# Side-chain swaps in a minibinder against a thioredoxin domain-containing protein

The target was a thioredoxin domain-containing protein from unclassified Planctomycetota, or possibly one domain of it.

Target sequence: MQIEISASWLKVQAALALDNPVDKARASGKPTLVELGASGCIPCDMMQPILEALRKKYGEKINIIFVHVGQEQILGARYGIQAIPVQIFFDKNGKEFFRHVGFFPQEEVEKKLSEMGVK

Starting binder: SLKAKRRLLRARVRLYRKVVSAMIRMFKKIGDKKAKELIKKLKKFAKKFKAVKSEKELKKVIEEFRKTNREAKKVVNEVKEEQLAEKRKARAQ

The two are predicted to dock like this:
């Protein structure tokens, strides 16, 4: 049994993380909102109805992606996540515009989207 | 462009084929019964990814593969826990 199984597994998972929905969304030409969180985290759970309302309101104008950091540990590490939830806003060119840590009320999310030119 | 989409598809297929091959090699070193079952599934995915000709087909194979990847993570975690338990026993002596 090889002690190096963790290193081999991490290399495989890092390769898989290269083909991920966040990178695809950032290259799409549309603004992207990413929530990094987990289930059972109270402020994360409070964000879920907000994310769903935003999906209904904005439709195809933006990408809205939830990343479960327990399932996507490499992707979470790539964005420097130290606490959850985190909302990261990427503009239509895939550049990070803003990020917020913790619960973010819907009206504040919409304000940031408007600042990126999304109506 | 169509050429750019085909290049991307081929690159994604190559990535998944390399990943599947690496997983097979890793689980062969473990030698556990659950690892042998995973190797059989992974060999089937090696064939499936090789046969992909469209983005739609790739999406289907990736979704199926994600389930097997979650199974593989559980086996890796079990092996890691067994190794940690053995280290704790050695230190307690």
């Amino acid at each position: 049994m090889q002690i190096e199984i963790s290193a081999s597994w991490l290399k495989v998972q890092a390769a898989l993380a290269l083909d991920n929905p966040v990178d695809k969304a950032r290259a799409s030409g549309k603004p992207t909102l990413v929530e990094l969180g987990a289930s059972g985290c109270i402020p994360c759970d409070m964000m879920q109805p907000i994310l769903e309302a935003l999906r209904k309101k904005y439709g195809e104008k933006i990408n809205i992606i939830f990343v479960h950091v327990g399932q996507e540990q490499i992707l979470g590490a790539r964005y420097g996540i130290q606490a959850i939830p985190v909302q990261i806003f990427f503009d239509k060119n895939g550049k990070e515009f803003f990020r917020h840590v913790g619960f973010f009320p819907q009206e504040e999310v919409e304000k940031k989207l408007s600042e990126m030119g999304v109506k | 462009s169509l050429k750019a989409k085909r290049r991307l598809l081929r690159a994604r297929v190559r990535l998944y084929r390399k990943v599947v091959s690496a997983m097979i090699r890793m689980f062969k070193k473990i030698g556990d019964k659950k690892a042998k079952e995973l190797i059989k599934k992974l060999k089937k995915f090696a064939k499936k990814f090789k046969a992909v000709k469209s983005e739609k087909e790739l999406k289907k194979v990736i979704e199926e593969f994600r389930k097997t990847n979650r199974e593989a993570k559980k086996v890796v975690n079990e092996v890691k826990e067994e190794q940690l338990a053995e280290k704790r026993k050695a230190r307690a002596q």

Every structure and binding effect described here was computed, and none was measured.

## Round 1: L15M + M23K + A72I

For binding to the target, L15M + M23K + A72I was predicted to be detrimental. In the parent (the best design so far), binder Leu15, Met23 and Ala72 rested on target Ala15, Val12 and Trp9, respectively. The variant had no reliable docked structure. Putting a charged lysine against greasy Val12 was a plausible cost, though the swaps could not be separated.

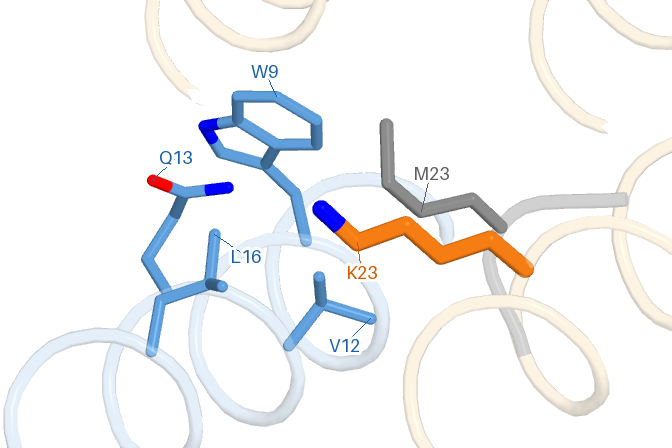
M23K overlaid on the parent's pose near target Trp9, Val12, Gln13 and Leu16, with the old side chain gray, the new one orange and target residues blue. Each close-up shows one of several predicted models, with close polar atoms joined by dashes; the description keeps to bonds found in a majority of the models.

## Round 2: M26V + V76I + Q83K

Compared with the parent, M26V + V76I + Q83K was predicted to roughly preserve affinity. Binder Met26 had spanned target Ile5, Ser8 and Trp9, whereas the shorter valine reached only Ser8. Binder Ile76 kept Trp9 but lost Ile5, and Lys83 lay against target Gln2 without glutamine's backbone hydrogen bond or its contact with Met1. New packing, from binder Met23 and Phe27 onto Trp9 and from Lys29 onto Ile5, may have compensated. The parent stayed.

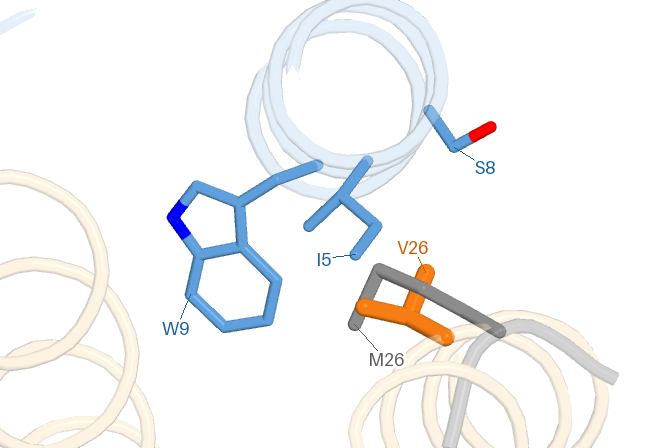
M26V beside target Ile5, Ser8 and Trp9.

## Round 3: Y16R + N69Y + A72W

Y16R + N69Y + A72W meant a predicted loss in complex formation. Binder Tyr16 had packed against target Leu16 and Asp19 and hydrogen-bonded to the latter, while binder Asn69 had bonded to target Gln13. No convincing complex emerged after the swaps. Losing the tyrosine may have mattered, as may forcing a tryptophan into alanine's space beside target Trp9.

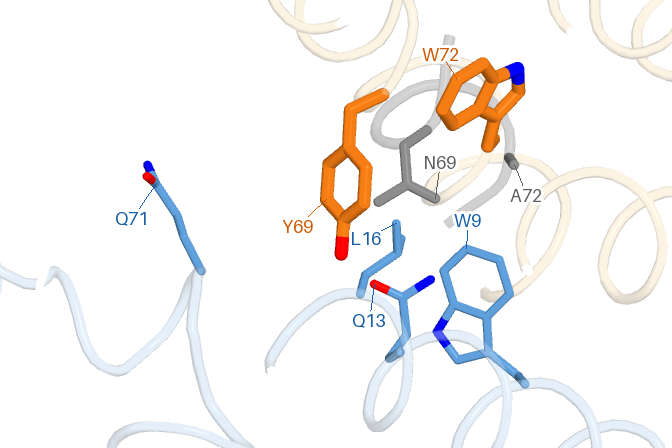
N69Y and A72W overlaid on the parent's pose, with target Trp9, Gln13, Leu16 and Gln71.

## Round 4: L15K + R17E + M23I

L15K + R17E + M23I was unfavorable for predicted binding, and the variant's placement was uncertain. Binder Arg17 had made no steady contact, so suspicion fell more on the other swaps. Lysine brought charge to the nonpolar contact with target Ala15, and branched isoleucine may have fitted target Val12 less well than flexible methionine.

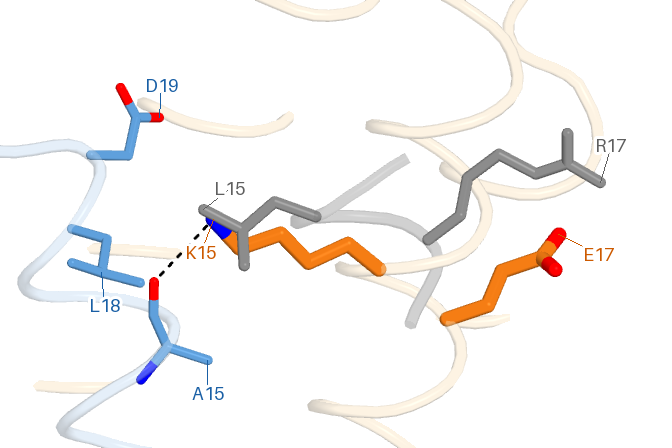
L15K and R17E near target Ala15, Leu18 and Asp19.

## Round 5: A22V + I30K + A72I

Relative to the parent, A22V + I30K + A72I was expected to reduce affinity. Binder Ala22 had only grazed target Val12, while Ile30 had made a hydrophobic contact with target Ile5, a poor setting for lysine's charge. No dependable binding mode remained. Every enlargement of binder Ala72 had now accompanied a loss, suggesting limited room beside target Trp9, although none was tested alone.

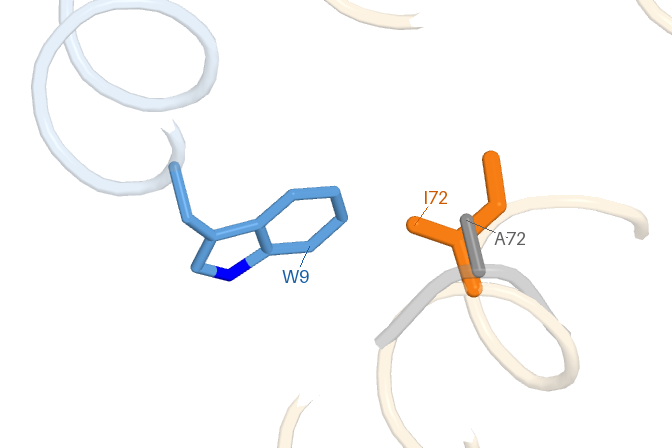
A72I overlaid on the parent's pose beside target Trp9.

## Round 6: K73N

On its own, K73N brought a predicted loss in complex formation. Binder Lys73, on helix 3, had leaned on target Trp9, as lysine's long carbon chain often does on aromatic rings. The shorter, polar asparagine left this design without a trustworthy pose, so there were no new contacts to explain the result.

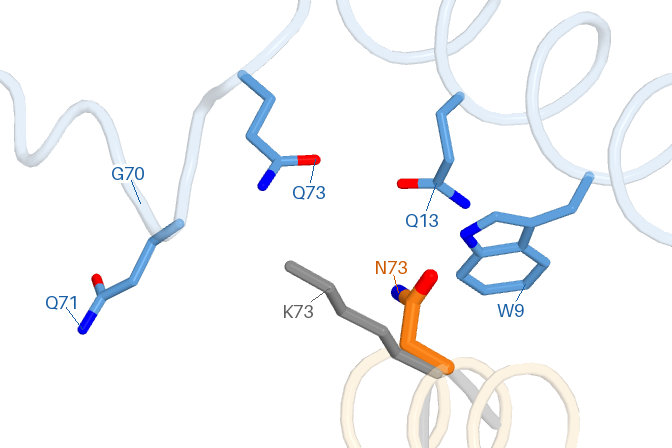
K73N overlaid on the parent's pose among target Trp9, Gln13, Gly70, Gln71 and Gln73.

## Round 7: M26K + K73S + E82M

In the model, M26K + K73S + E82M was detrimental to binding. Binder Met26 and Lys73 had both touched target Trp9, whereas Glu82 had no regular partner. The variant could not be docked with confidence. Adding charge at position 26 while shortening position 73 may have left this design too little nonpolar contact with the ring.

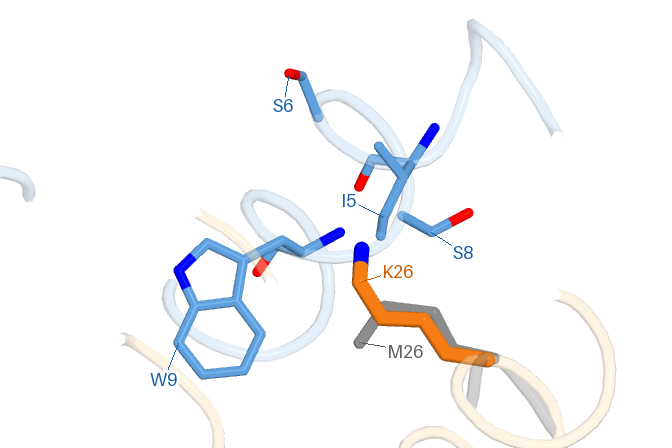
M26K overlaid on the parent's pose near target Ile5, Ser6, Ser8 and Trp9.

## Round 8: R12Y + K73T + Q83M

R12Y + K73T + Q83M was predicted to lower affinity relative to the parent. Tyrosine could not reproduce binder Arg12's salt bridge with target Asp19, and methionine could not replace Gln83's hydrogen bond to the backbone of target Gln2. Threonine also shortened the side chain facing target Trp9. With no credible complex to inspect, the blame remained shared.

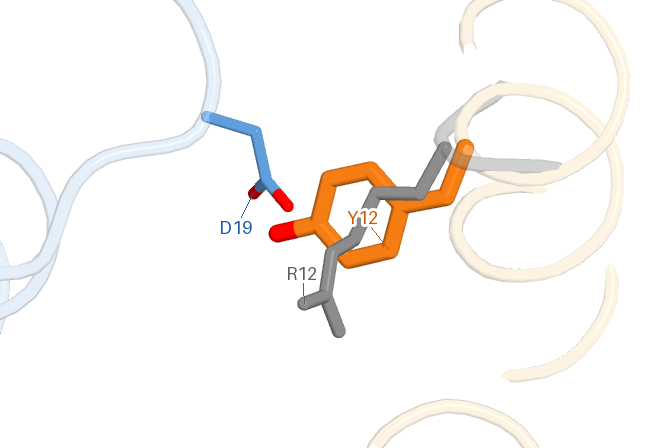
R12Y overlaid on the parent's pose beside target Asp19.

## Round 9: L15E + K29N + Q83T

The computed consequence of L15E + K29N + Q83T was a loss in complex formation, with no well-defined pose. Binder Lys29 had only brushed target Glu4, and Gln83 had contacted target Met1 and Gln2. Glutamate replaced the leucine on target Ala15, perhaps trading useful packing for repulsion from the target's nearby Asp19. The starting design remained the parent.

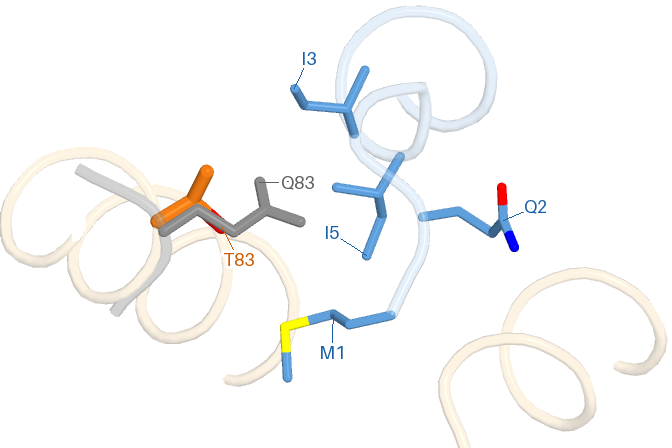
Q83T overlaid on the parent's pose near target Met1, Gln2, Ile3 and Ile5.

## Round 10: V19T + A22Y + A72G

For binding to the target, V19T + A22Y + A72G was predicted to be beneficial. On helix 1, binder Thr19 kept valine's contact with target Leu16. Where Ala22 had hardly reached target Val12, Tyr22 lay across Ser8, Lys11 and Val12 and hydrogen-bonded to Ser8.

Binder Gly72 made only glancing contact with target Trp9, but Met23, Phe27 and Asn69 now packed against that ring. Tyrosine may have filled unused surface while glycine let Trp9 settle in, though neither effect was isolated. All three swaps were carried forward.

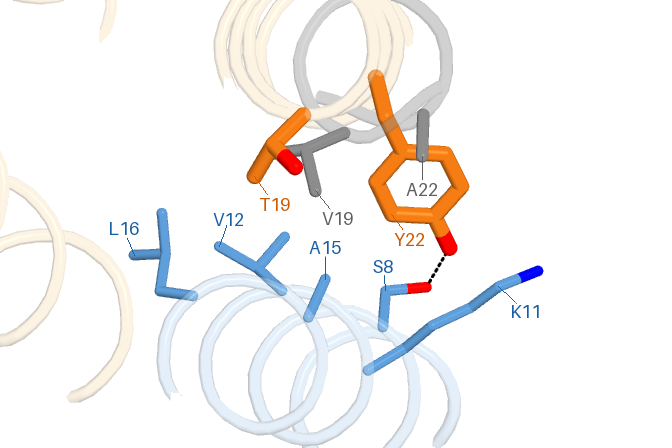
V19T and A22Y with target Ser8, Lys11, Val12, Ala15 and Leu16.

## Round 11: K59E + N69F + R70V

Compared with the new parent, K59E + N69F + R70V was predicted to enhance affinity. Binder Lys59 had lacked a steady partner, whereas Glu59 formed a salt bridge with target Lys24. Binder Phe69 gave up asparagine's hydrogen bond to target Gln13 but packed against Trp9, Val12, Gln13, Leu16 and Gln71. Binder Val70 retained arginine's contact with Gln71.

Matched charge and broader hydrophobic packing could both have contributed. The similar N69Y had been part of a loss in round 3, but with different companions and a different parent. This variant became the parent.

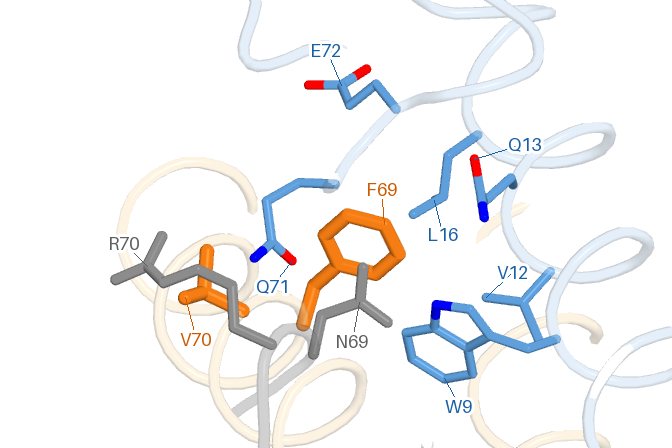
N69F and R70V with target Trp9, Val12, Gln13, Leu16, Gln71 and Glu72.

## Round 12: R12V + Y22S + K80S

R12V + Y22S + K80S meant a large predicted loss in complex formation, and no reliable pose survived. Binder Arg12 had paired with target Asp19, despite sitting near the like charge of Lys24. Valine removed that bridge, and serine removed the Tyr22 ring covering target Ser8, Lys11 and Val12. Binder Lys80 had only skimmed target Ile5 and Ser6, making it a less likely cause.

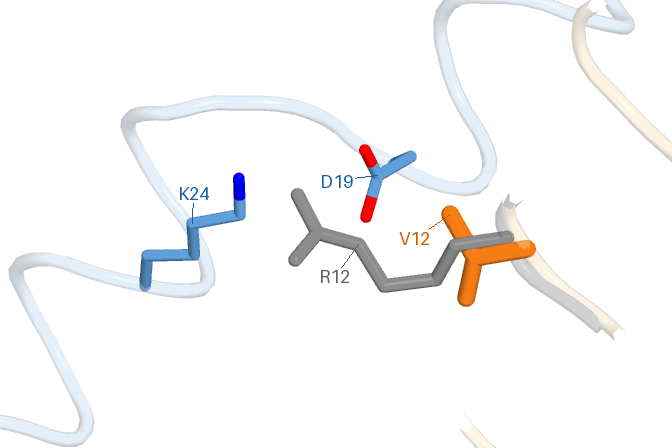
R12V overlaid on the parent's pose near target Asp19 and Lys24.

## Round 13: R12H + M26F + F27I

R12H + M26F + F27I was strongly detrimental to modelled binding. Histidine, shorter and mostly uncharged, was an unlikely substitute for binder Arg12 opposite target Asp19. Binder Met26 had packed on target Ser8 and Trp9, and Phe27 on Trp9, so moving the aromatic ring along the helix may also have spoiled that fit. The variant's docking was too uncertain to distinguish these explanations.

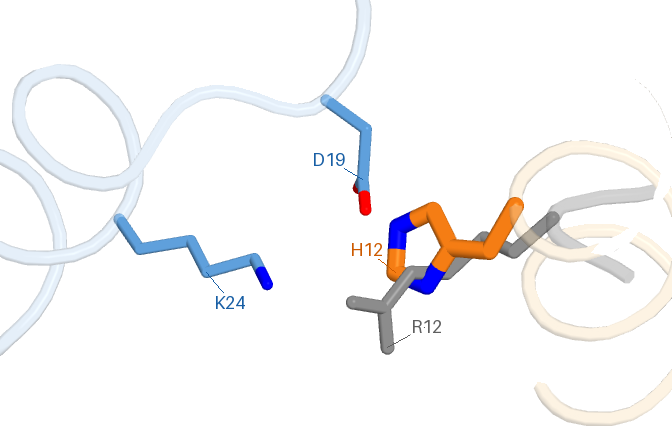
R12H overlaid on the parent's pose near target Asp19 and Lys24.

## Round 14: Y16L

Y16L alone was predicted to reduce affinity sharply against the parent. Binder Tyr16 had packed on target Leu16 and Asp19 while hydrogen-bonding to both the side chain and backbone of Asp19. Leucine offered hydrophobic bulk without the ring or hydroxyl, and no convincing complex formed. This single swap showed the tyrosine's importance in the model, probably because it served a nonpolar patch and a polar partner together.

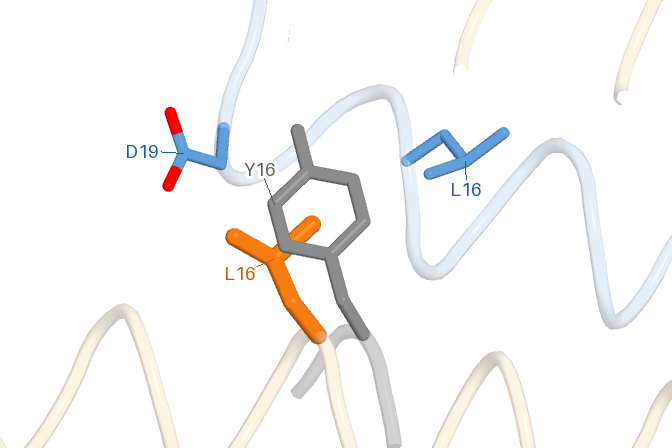
Y16L beside target Leu16 and Asp19.

## Round 15: K29W + E59M + V76A

The predicted consequence of K29W + E59M + V76A was a large loss in complex formation. Methionine removed binder Glu59's salt bridge with target Lys24, and alanine trimmed the Val76 side chain that had touched target Ile5 and Trp9. Tryptophan added bulk at binder position 29, which had no steady contact in this parent. Any of these could have accounted for the lack of a dependable pose.

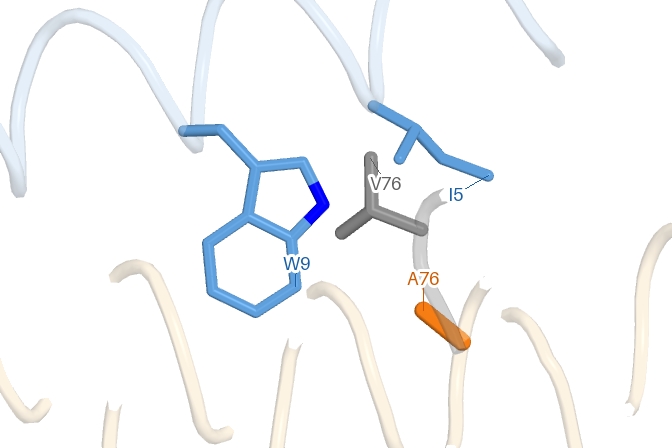
V76A beside target Ile5 and Trp9.

## Round 16: K73N

For binding to the target, K73N was predicted to be strongly beneficial this time. Binder Lys73 had packed on target Trp9 and Gln71 and hydrogen-bonded to target Gln73. Asparagine gave up that bond, kept both packing contacts and hydrogen-bonded to Trp9 instead.

The same swap had lowered predicted binding in round 6, so its value depended on the background. Perhaps the intervening changes, including nearby Phe69 and Gly72 on the binder, had positioned the short amide to reach Trp9. The swap was kept.

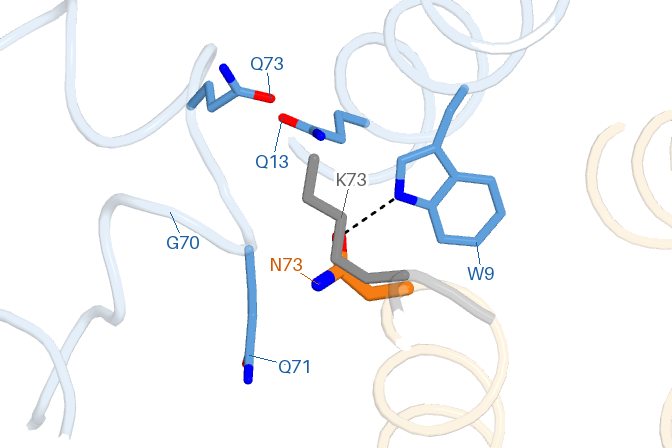
K73N among target Trp9, Gln13, Gly70, Gln71 and Gln73.

## The final design and the target's preferences

The best design overall carried V19T + A22Y + K59E + N69F + R70V + A72G + K73N. Its predicted binding was far better than the starting design's, and its interface was modelled with confidence.

Final binder: SLKAKRRLLRARVRLYRKTVSYMIRMFKKIGDKKAKELIKKLKKFAKKFKAVKSEKELEKVIEEFRKTFVEGNKVVNEVKEEQLAEKRKARAQ

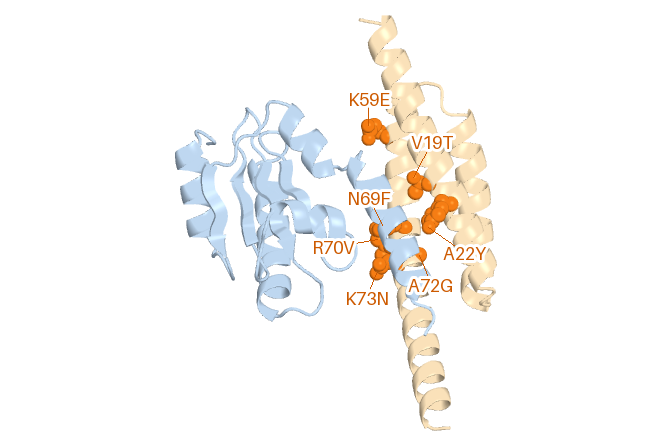
The whole final complex, with the target pale blue, the binder pale orange and side chains that differ from the start as orange spheres.

The predictions favored hydrophobic cover along the target helix bearing Ile5, Trp9, Val12, Ala15 and Leu16. Binder Met23, Met26, Phe27, Phe69 and Val76 surrounded Trp9, while Ile30, Leu15 and Phe65 covered Ile5, Ala15 and Leu16, respectively. Aromatic rings suited binder positions 22 and 69, with a small residue at 72, although the evidence for these came from combined swaps.

Polar groups were favored where they had specific partners. The clearest cases were binder Tyr16 at target Asp19 and, in the remodelled interface only, binder Asn73 at target Trp9. The final model also paired opposite charges: binder Arg12 with target Asp19, Glu59 with Lys24, Lys29 with Glu4 and Arg66 with Glu72.

The predictions argued most directly against replacing binder Tyr16 with leucine. More tentatively, they disfavored losing Arg12, enlarging position 72, and putting charges at the binder's hydrophobic positions 15, 23, 26 and 30.